A phenylalanine on the N-terminal tail is the most distinctive residue of this site, which also spans an acidic helix and the strands beside it. The target is a heavy-metal-associated domain-containing protein from Streptomyces, possibly just one domain of it, and the binder is a 115-residue nanobody. Nothing here is measured experimentally: both the structures and the effects on binding are computed.

Target sequence: MALFSRKRNTETGPVVVLQVEGMHCSSCGLSIDDELEEVPGIRSAHTDVRSGRSTIRLEEEATVDTDALVAAVRRAGEYTAQPVG

Starting nanobody: EVQLVESGGGLVQAGESLRLSCAASGSTSDIYKAGWYRQPPGKQREGVAAINVYGNINYAESVKGRFAISKANAKNTVYLQMNSLRPEDTAVYYCKVRVRGDNYWGQGTQVTVSS

Here is the predicted structure of the unmutated complex.
Amino acid sequence: MALFSRKRNTETGPVVVLQVEGMHCSSCGLSIDDELEEVPGIRSAHTDVRSGRSTIRLEEEATVDTDALVAAVRRAGEYTAQPVG
Amino acid sequence: EVQLVESGGGLVQAGESLRLSCAASGSTSDIYKAGWYRQPPGKQREGVAAINVYGNINYAESVKGRFAISKANAKNTVYLQMNSLRPEDTAVYYCKVRVRGDNYWGQGTQVTVSS
């Protein structure tokens, strides 16, 4: 469902989690999320600057190469990322 | 198509508060994320705050603790409460929403904070 709906916003679809290194402030998360969300097949991304974890939710039937997600993090700045789990 | 209208900007003194509103219309059922960005005079546009469908929120470091993003689902509206405003918060503020890989931007609202 959408941002303005109160219907069940179940977390369906594939999720990829990355550990991101090199973040120094909360502004980093906004930039990283913007780049991740430009990758085709991405529904949303949220980066927790405190933990360094980016949670990336894909469209229900999307397949996305993890290397493309890592590259997106690198485009946001001088960060590195690797999959968790 | 999504249309966004920002409002609530203006001229205020340092230490005062403003609340910005971003009303979305059109195909709003596919919006997954909304955010506020600002462009200070002579500088590039920068992210301020964002909220997604799961309630996750990020803030720019410079506004954390002073600004709060929220939404009113029944009104298709996103808000930015700006407290303890400083002259360096002076900028044109833009609302952005994300819809299935596309971004839509508002026209911007001017916020000017005088000392």

Numbering is sequential along each chain and follows no antibody scheme. Each variant is made from, and compared with, the best design so far, called the template.

## Variant 1: Positions 53 and 58

V53->I and N58->K are made together in CDR2. The binder's V53 rests against target M1, A2, L3 and N9, while N58 lies against L30 and H46 and hydrogen-bonds to D33 and the T47 backbone. Predicted binding is reduced. I53 keeps the tail contacts except N9. K58 forms a salt bridge with D33, keeps L30 and T47, and trades H46 for G29. This variant alone cannot show which replacement is responsible.

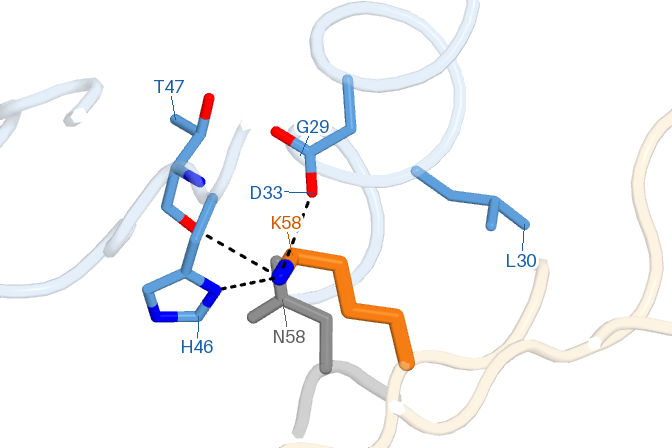
N58->K near target G29, L30, D33, H46 and T47, with the old side chain gray, the new one orange and target residues blue. These views use one predicted model apiece and draw its polar contacts as dashes; a bond that most other predictions lack is treated as absent in the text.

## Variant 2: Arginine at 58

N58->R alone replaces the amide that bridges target D33 and the T47 backbone. The calculation disfavors it. Arginine retains L30, H46 and T47 and turns the D33 hydrogen bond into a salt bridge. No partner is lost, so the cost may lie in confining and desolvating a long, charged side chain.

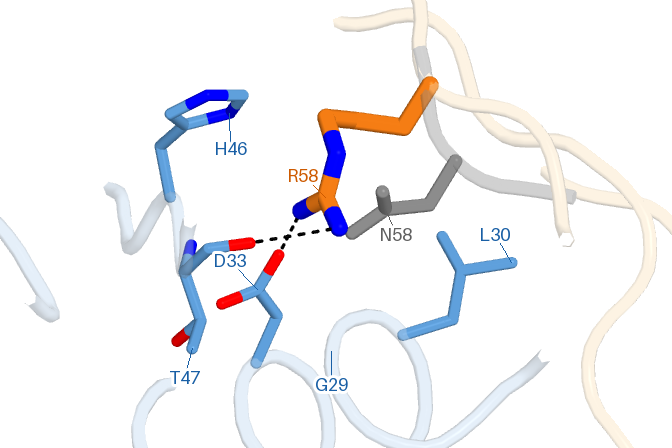
N58->R with target G29, L30, D33, H46 and T47.

## Variant 3: Lysine at 58

N58->K now appears by itself, in place of the asparagine that touches target L30, D33, H46 and T47. It is expected to hurt. Lysine meets G29 and L30, pairs with D33 and hydrogen-bonds to H46 and the T47 backbone. As with arginine, the ion pair apparently fails to compensate for losing a compact, neutral amide. This replacement could account for the first variant's result.

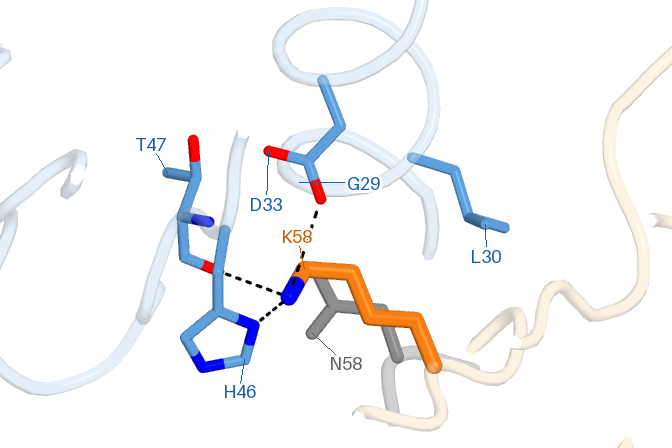
N58->K beside target G29, L30, D33, H46 and T47.

## Variant 4: Position 59

Y59->N replaces a CDR2 tyrosine that only grazes target S26 and L30. Predicted binding is improved, and this variant becomes the template. The backbone of N59 hydrogen-bonds to S26, and the binder's E61 gains a bond to the S26 backbone. Binder Y32 and Y37 also settle against target M1 and D34, respectively, although R98 loses its salt bridge to E38. Removing the ring probably lets this stretch sit closer to the start of the helix.

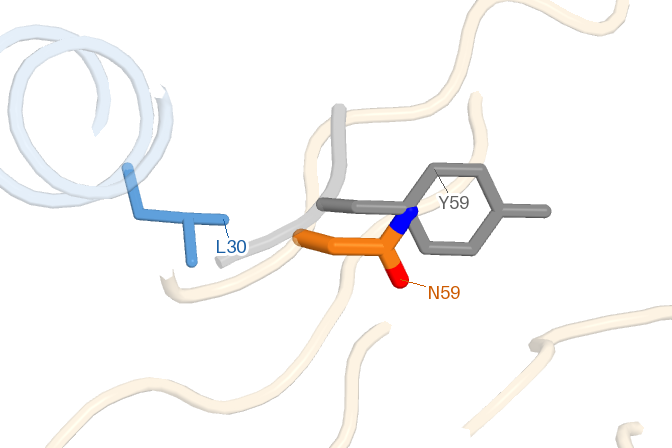
Y59->N near target L30.

## Variant 5: Position 34

A34->G removes a CDR1 methyl group that has little contact with target L3. Predicted binding is essentially unchanged, so alanine stays. Glycine sits at the edge of F4. Binder V53 and K71 gain contact with F4 and T28 with L3, while I31 loses its backbone bond to L3 and contacts to M1 and A2 lapse. The tail seems to exchange one comparable arrangement for another.

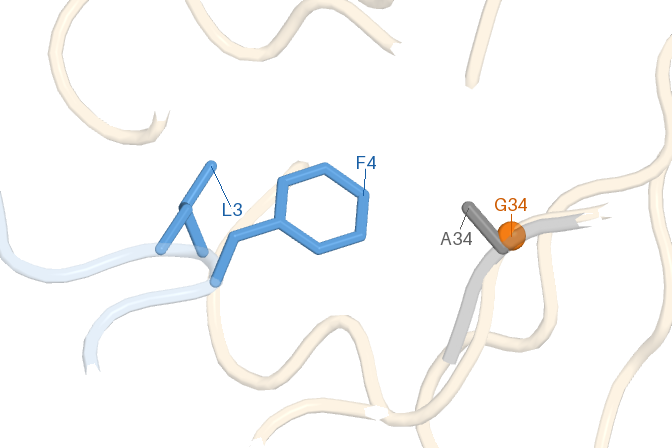
A34->G with target L3 and F4.

## Variant 6: Position 33

K33->R alters a CDR1 lysine that, in the template, forms salt bridges with target D33 and E37 and hydrogen-bonds to the A45 backbone. The replacement is computed to be unfavorable. Arginine pairs with D34 as well, but gives up A45. Binder Y37, V53 and Y54 also lose contacts with target D34, N9 and R57, respectively. Lysine's compact ammonium group probably fits between helix and strand better than the broad guanidinium.

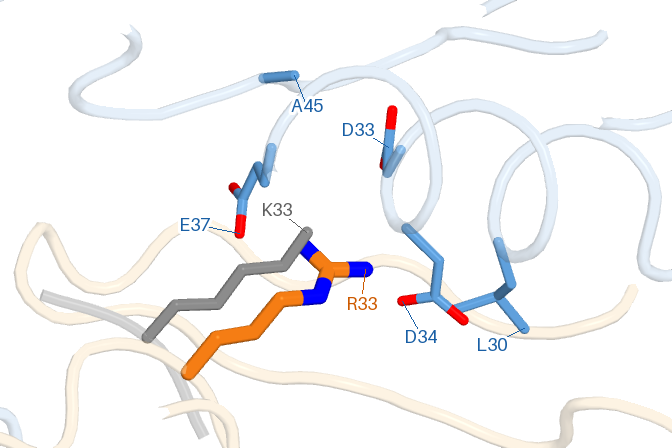
K33->R with target L30, D33, D34, E37 and A45.

## Variant 7: Position 58 beside N59

N58->K is made in the template carrying N59, where N58 touches target L30 and hydrogen-bonds to D33 and the T47 backbone. It is again predicted to be damaging. Lysine makes the same contacts as in variant 3, and binder R98 gains a salt bridge to E37. However, the binder's N59 loses S26, K33 loses A45 and Y54 loses R57. The longer side chain may disturb how its neighbors sit.

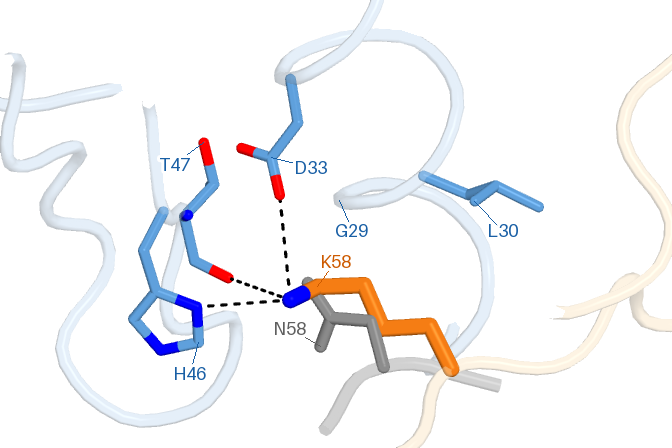
N58->K in the N59 background, with target G29, L30, D33, H46 and T47.

## Variant 8: Positions 51 and 98

This variant combines I51->L in CDR2 with R98->Y in CDR3. I51 is only marginally in contact with target L3, whereas R98 leans on E37 and hydrogen-bonds to the backbones of E37, I42 and R43. Predicted binding is greatly reduced. The complex cannot be placed reliably, leaving no new contacts to interpret. Tyrosine is unlikely to reproduce arginine's fan of hydrogen bonds, but leucine could also upset the nanobody's own packing, and neither replacement is isolated.

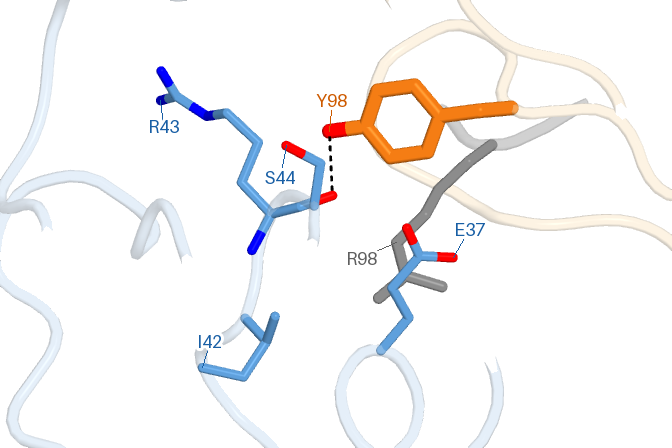
R98->Y with target E37, I42, R43 and S44.

## Variant 9: Position 100

R100->D reverses the charge of a CDR3 residue at the fringe of target E59. It is predicted to be tolerated, without a gain, and the template keeps arginine. Aspartate remains just as peripheral, which probably explains the indifference to charge. Elsewhere, binder I31 loses its backbone bond to L3, and contacts to M1 and A2 disappear at no evident cost.

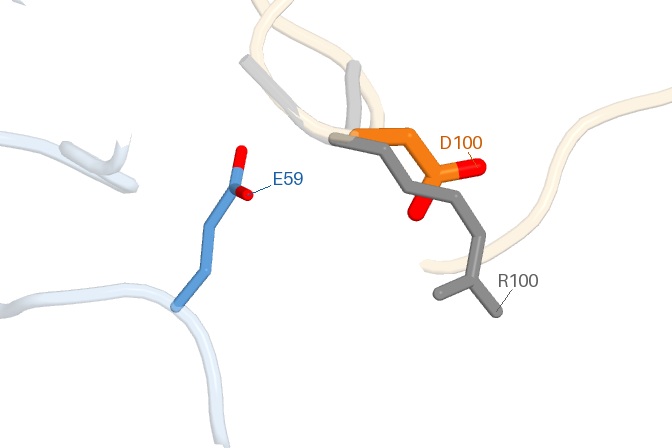
R100->D near target E59.

## Variant 10: Position 51

I51->W puts a large ring in place of the isoleucine that skims target L3. This is expected to hurt. Tryptophan reaches F4, but the binder shifts on the target. Binder A60 and E61 gain contacts at S27 and S26, while I31 loses its backbone bond to L3, Y32 loses M1 and K33 loses A45. The ring seems too bulky to fit without displacing the interface.

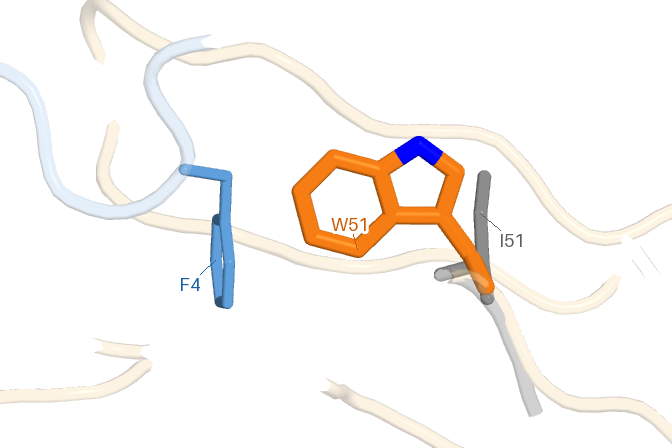
I51->W beside target F4.

## Variant 11: Aspartate at 52

N52->D adds a negative charge at a CDR2 position only loosely in touch with target L3 and H46. The calculation favors it, and D52 joins N59 in the template. Aspartate remains equally distant from both, and binder V53 and N73 lose hydrogen bonds to target N9 and S5. The contacts do not explain the gain, though an effect on the loop's shape is possible.

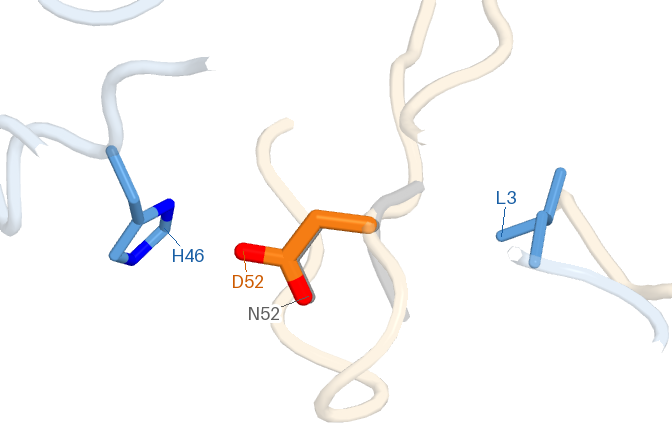
N52->D with target L3 and H46.

## Variant 12: Position 56

N56->E lengthens and charges a CDR2 residue that lies against target H46. Predicted binding is reduced. Glutamate still lies against H46, so the contacts offer no clear reason. The benefit of an acid at position 52 evidently does not extend to the whole loop.

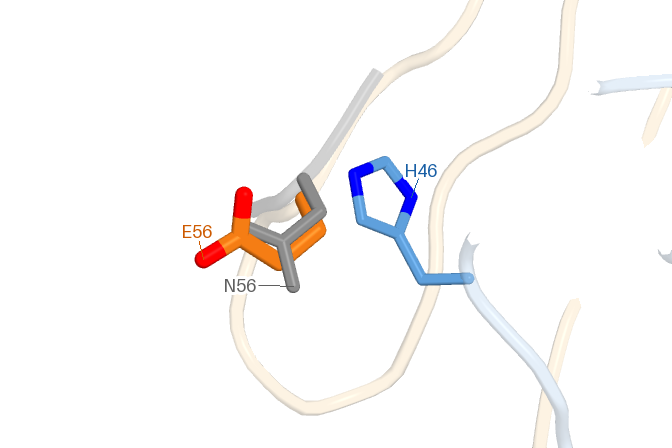
N56->E beside target H46.

## Variant 13: Position 57

I57->V trims a CDR2 side chain that scarcely reaches target H46. The replacement is computed to be neutral and is not carried forward. Valine is similarly remote, and binder N73 regains a hydrogen bond to the S5 backbone. This side chain probably contributes little to the interface.

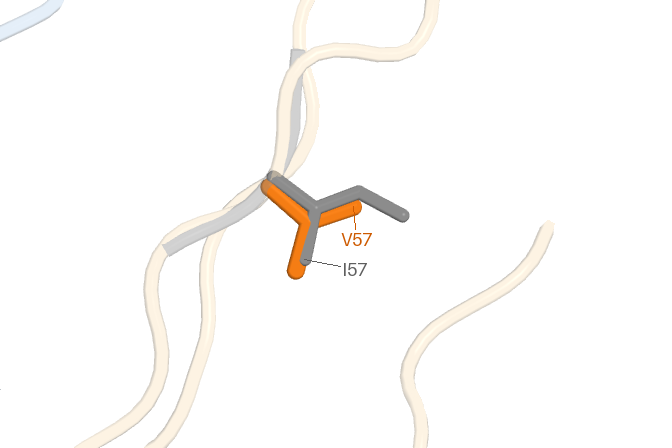
I57->V, with no target residue close enough to be drawn.

## Variant 14: Positions 30 and 53

D30->P in CDR1 accompanies V53->I in CDR2. The binder's D30 brushes target A2, and V53 now rests on A2 and L3. The pair is predicted to be advantageous, and both enter the template. P30 lies lightly against L3, while I53 contacts F4. Proline may stiffen CDR1, and the larger isoleucine may suit the aromatic ring, but credit cannot be divided between them.

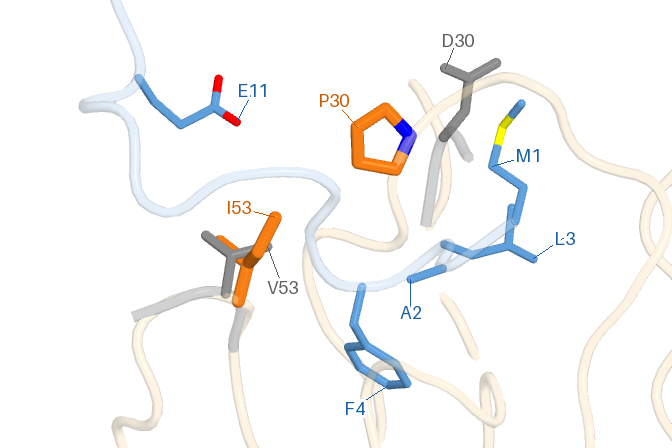
D30->P and V53->I with target M1, A2, L3, F4 and E11.

## Variant 15: Positions 53 and 96

I53->F changes the CDR2 residue resting on target F4, and K96->R changes the CDR3 lysine paired with target D34. Predicted binding is about the same, so neither is kept. R96 adds a salt bridge to E37, while F53 leaves F4 for E11. Binder A34 and K71 also lose F4, and I31 loses its backbone bond to L3. Gains at the helix may offset losses at the tail, or both may be small.

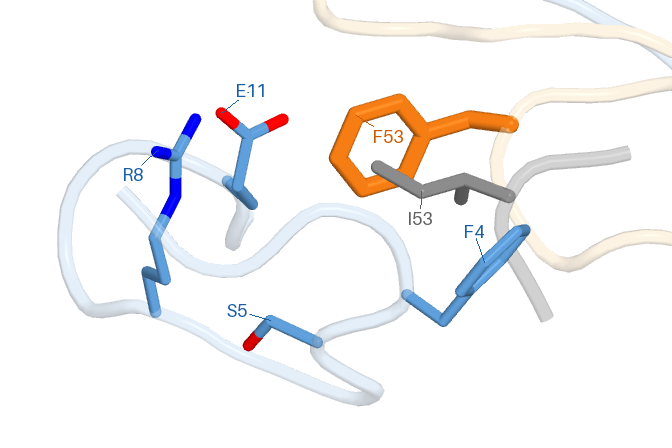
I53->F with target F4, S5, R8 and E11.

## Variant 16: Position 54

Y54->D replaces a CDR2 ring lying against target E11 and R57. The calculation finds it neither better nor worse, and tyrosine stays. Aspartate forms a salt bridge with R57 but leaves E11, and binder I53 loses F4. The ion pair seems to be an even trade for the lost packing.

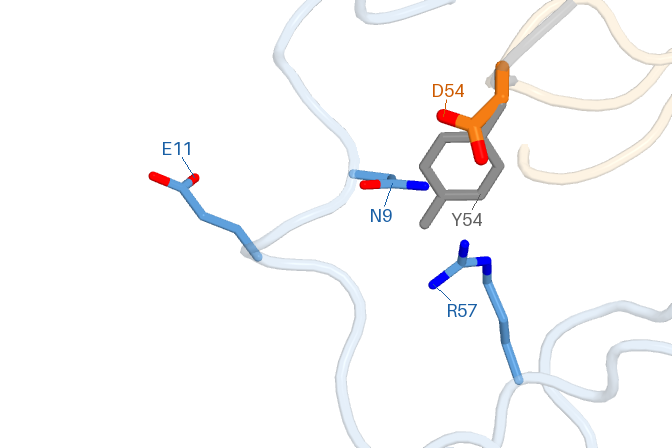
Y54->D with target N9, E11 and R57.

## Variant 17: Tyrosine at 52

D52->Y replaces the CDR2 aspartate, which in this template has only a glancing contact with target H46. It is predicted to be severely damaging. Tyrosine lies against A45 and H46 and hydrogen-bonds to D33 and the A45 backbone, and binder Y54 and N56 gain bonds to T10 and H46. Yet the binder's K33 loses A45, I53 loses F4 and E61 loses its bond to the S26 backbone. The ring probably intrudes on the space K33 uses, while also forfeiting the aspartate's benefit.

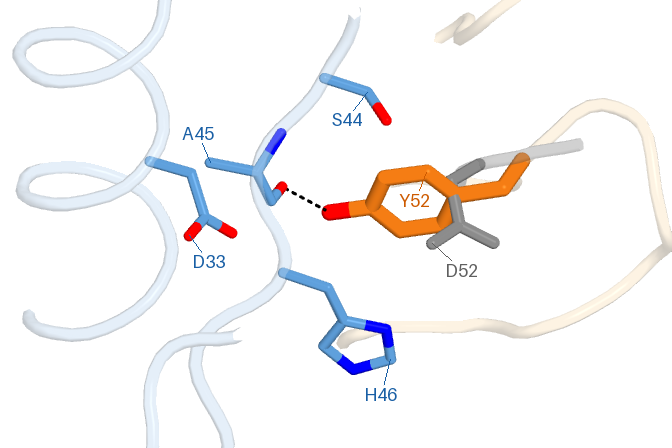
D52->Y with target D33, S44, A45 and H46.

## What the target wants

The best design is variant 14, carrying D30->P, N52->D, V53->I and Y59->N. Its predicted binding is far better than that of the starting nanobody, and its interface is modelled with confidence.

Final nanobody: EVQLVESGGGLVQAGESLRLSCAASGSTSPIYKAGWYRQPPGKQREGVAAIDIYGNINNAESVKGRFAISKANAKNTVYLQMNSLRPEDTAVYYCKVRVRGDNYWGQGTQVTVSS

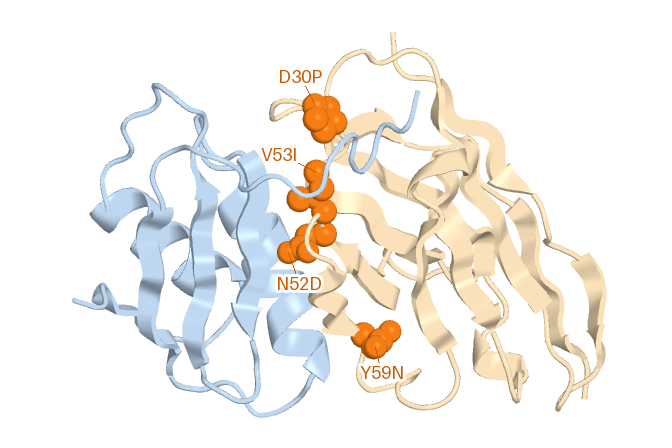
The whole final complex, with the target pale blue, the binder pale orange and side chains that differ from the start shown as orange spheres.

Along the acidic helix, the predictions favor precisely placed basic side chains. Binder K33 pairs with target D33 and E37 and reaches the A45 backbone, and lysine is preferred to arginine there. Binder K96 and Y37 engage target D34, and N103 bonds to E38. R98 holds the backbones of target E37, I42 and R43 and is prudent to keep, although it is never replaced alone.

In CDR2, the calculations favor short polar residues: aspartate at 52 and asparagine at 56, 58 and 59. N56 meets target H46, N58 meets L30 and T47, and N59 joins the binder's E61 in anchoring S26.

At the tail, target F4 is surrounded by binder I31, A34, I53, K71, N73 and V78, and I31 also bonds to the L3 backbone. P30 and I53 are favored as a pair, but individual tail contacts often change without a predicted penalty. The replacements tried at binder positions 34, 54, 57 and 100 make little difference.

The predictions argue against bulky rings at 51 and 52, glutamate at 56, lysine or arginine at 58, and the combination of I51->L with R98->Y. On this acidic surface, an added salt bridge does not by itself improve predicted binding, and side chains that preserve the neighboring backbone hydrogen bonds are generally the safer choice.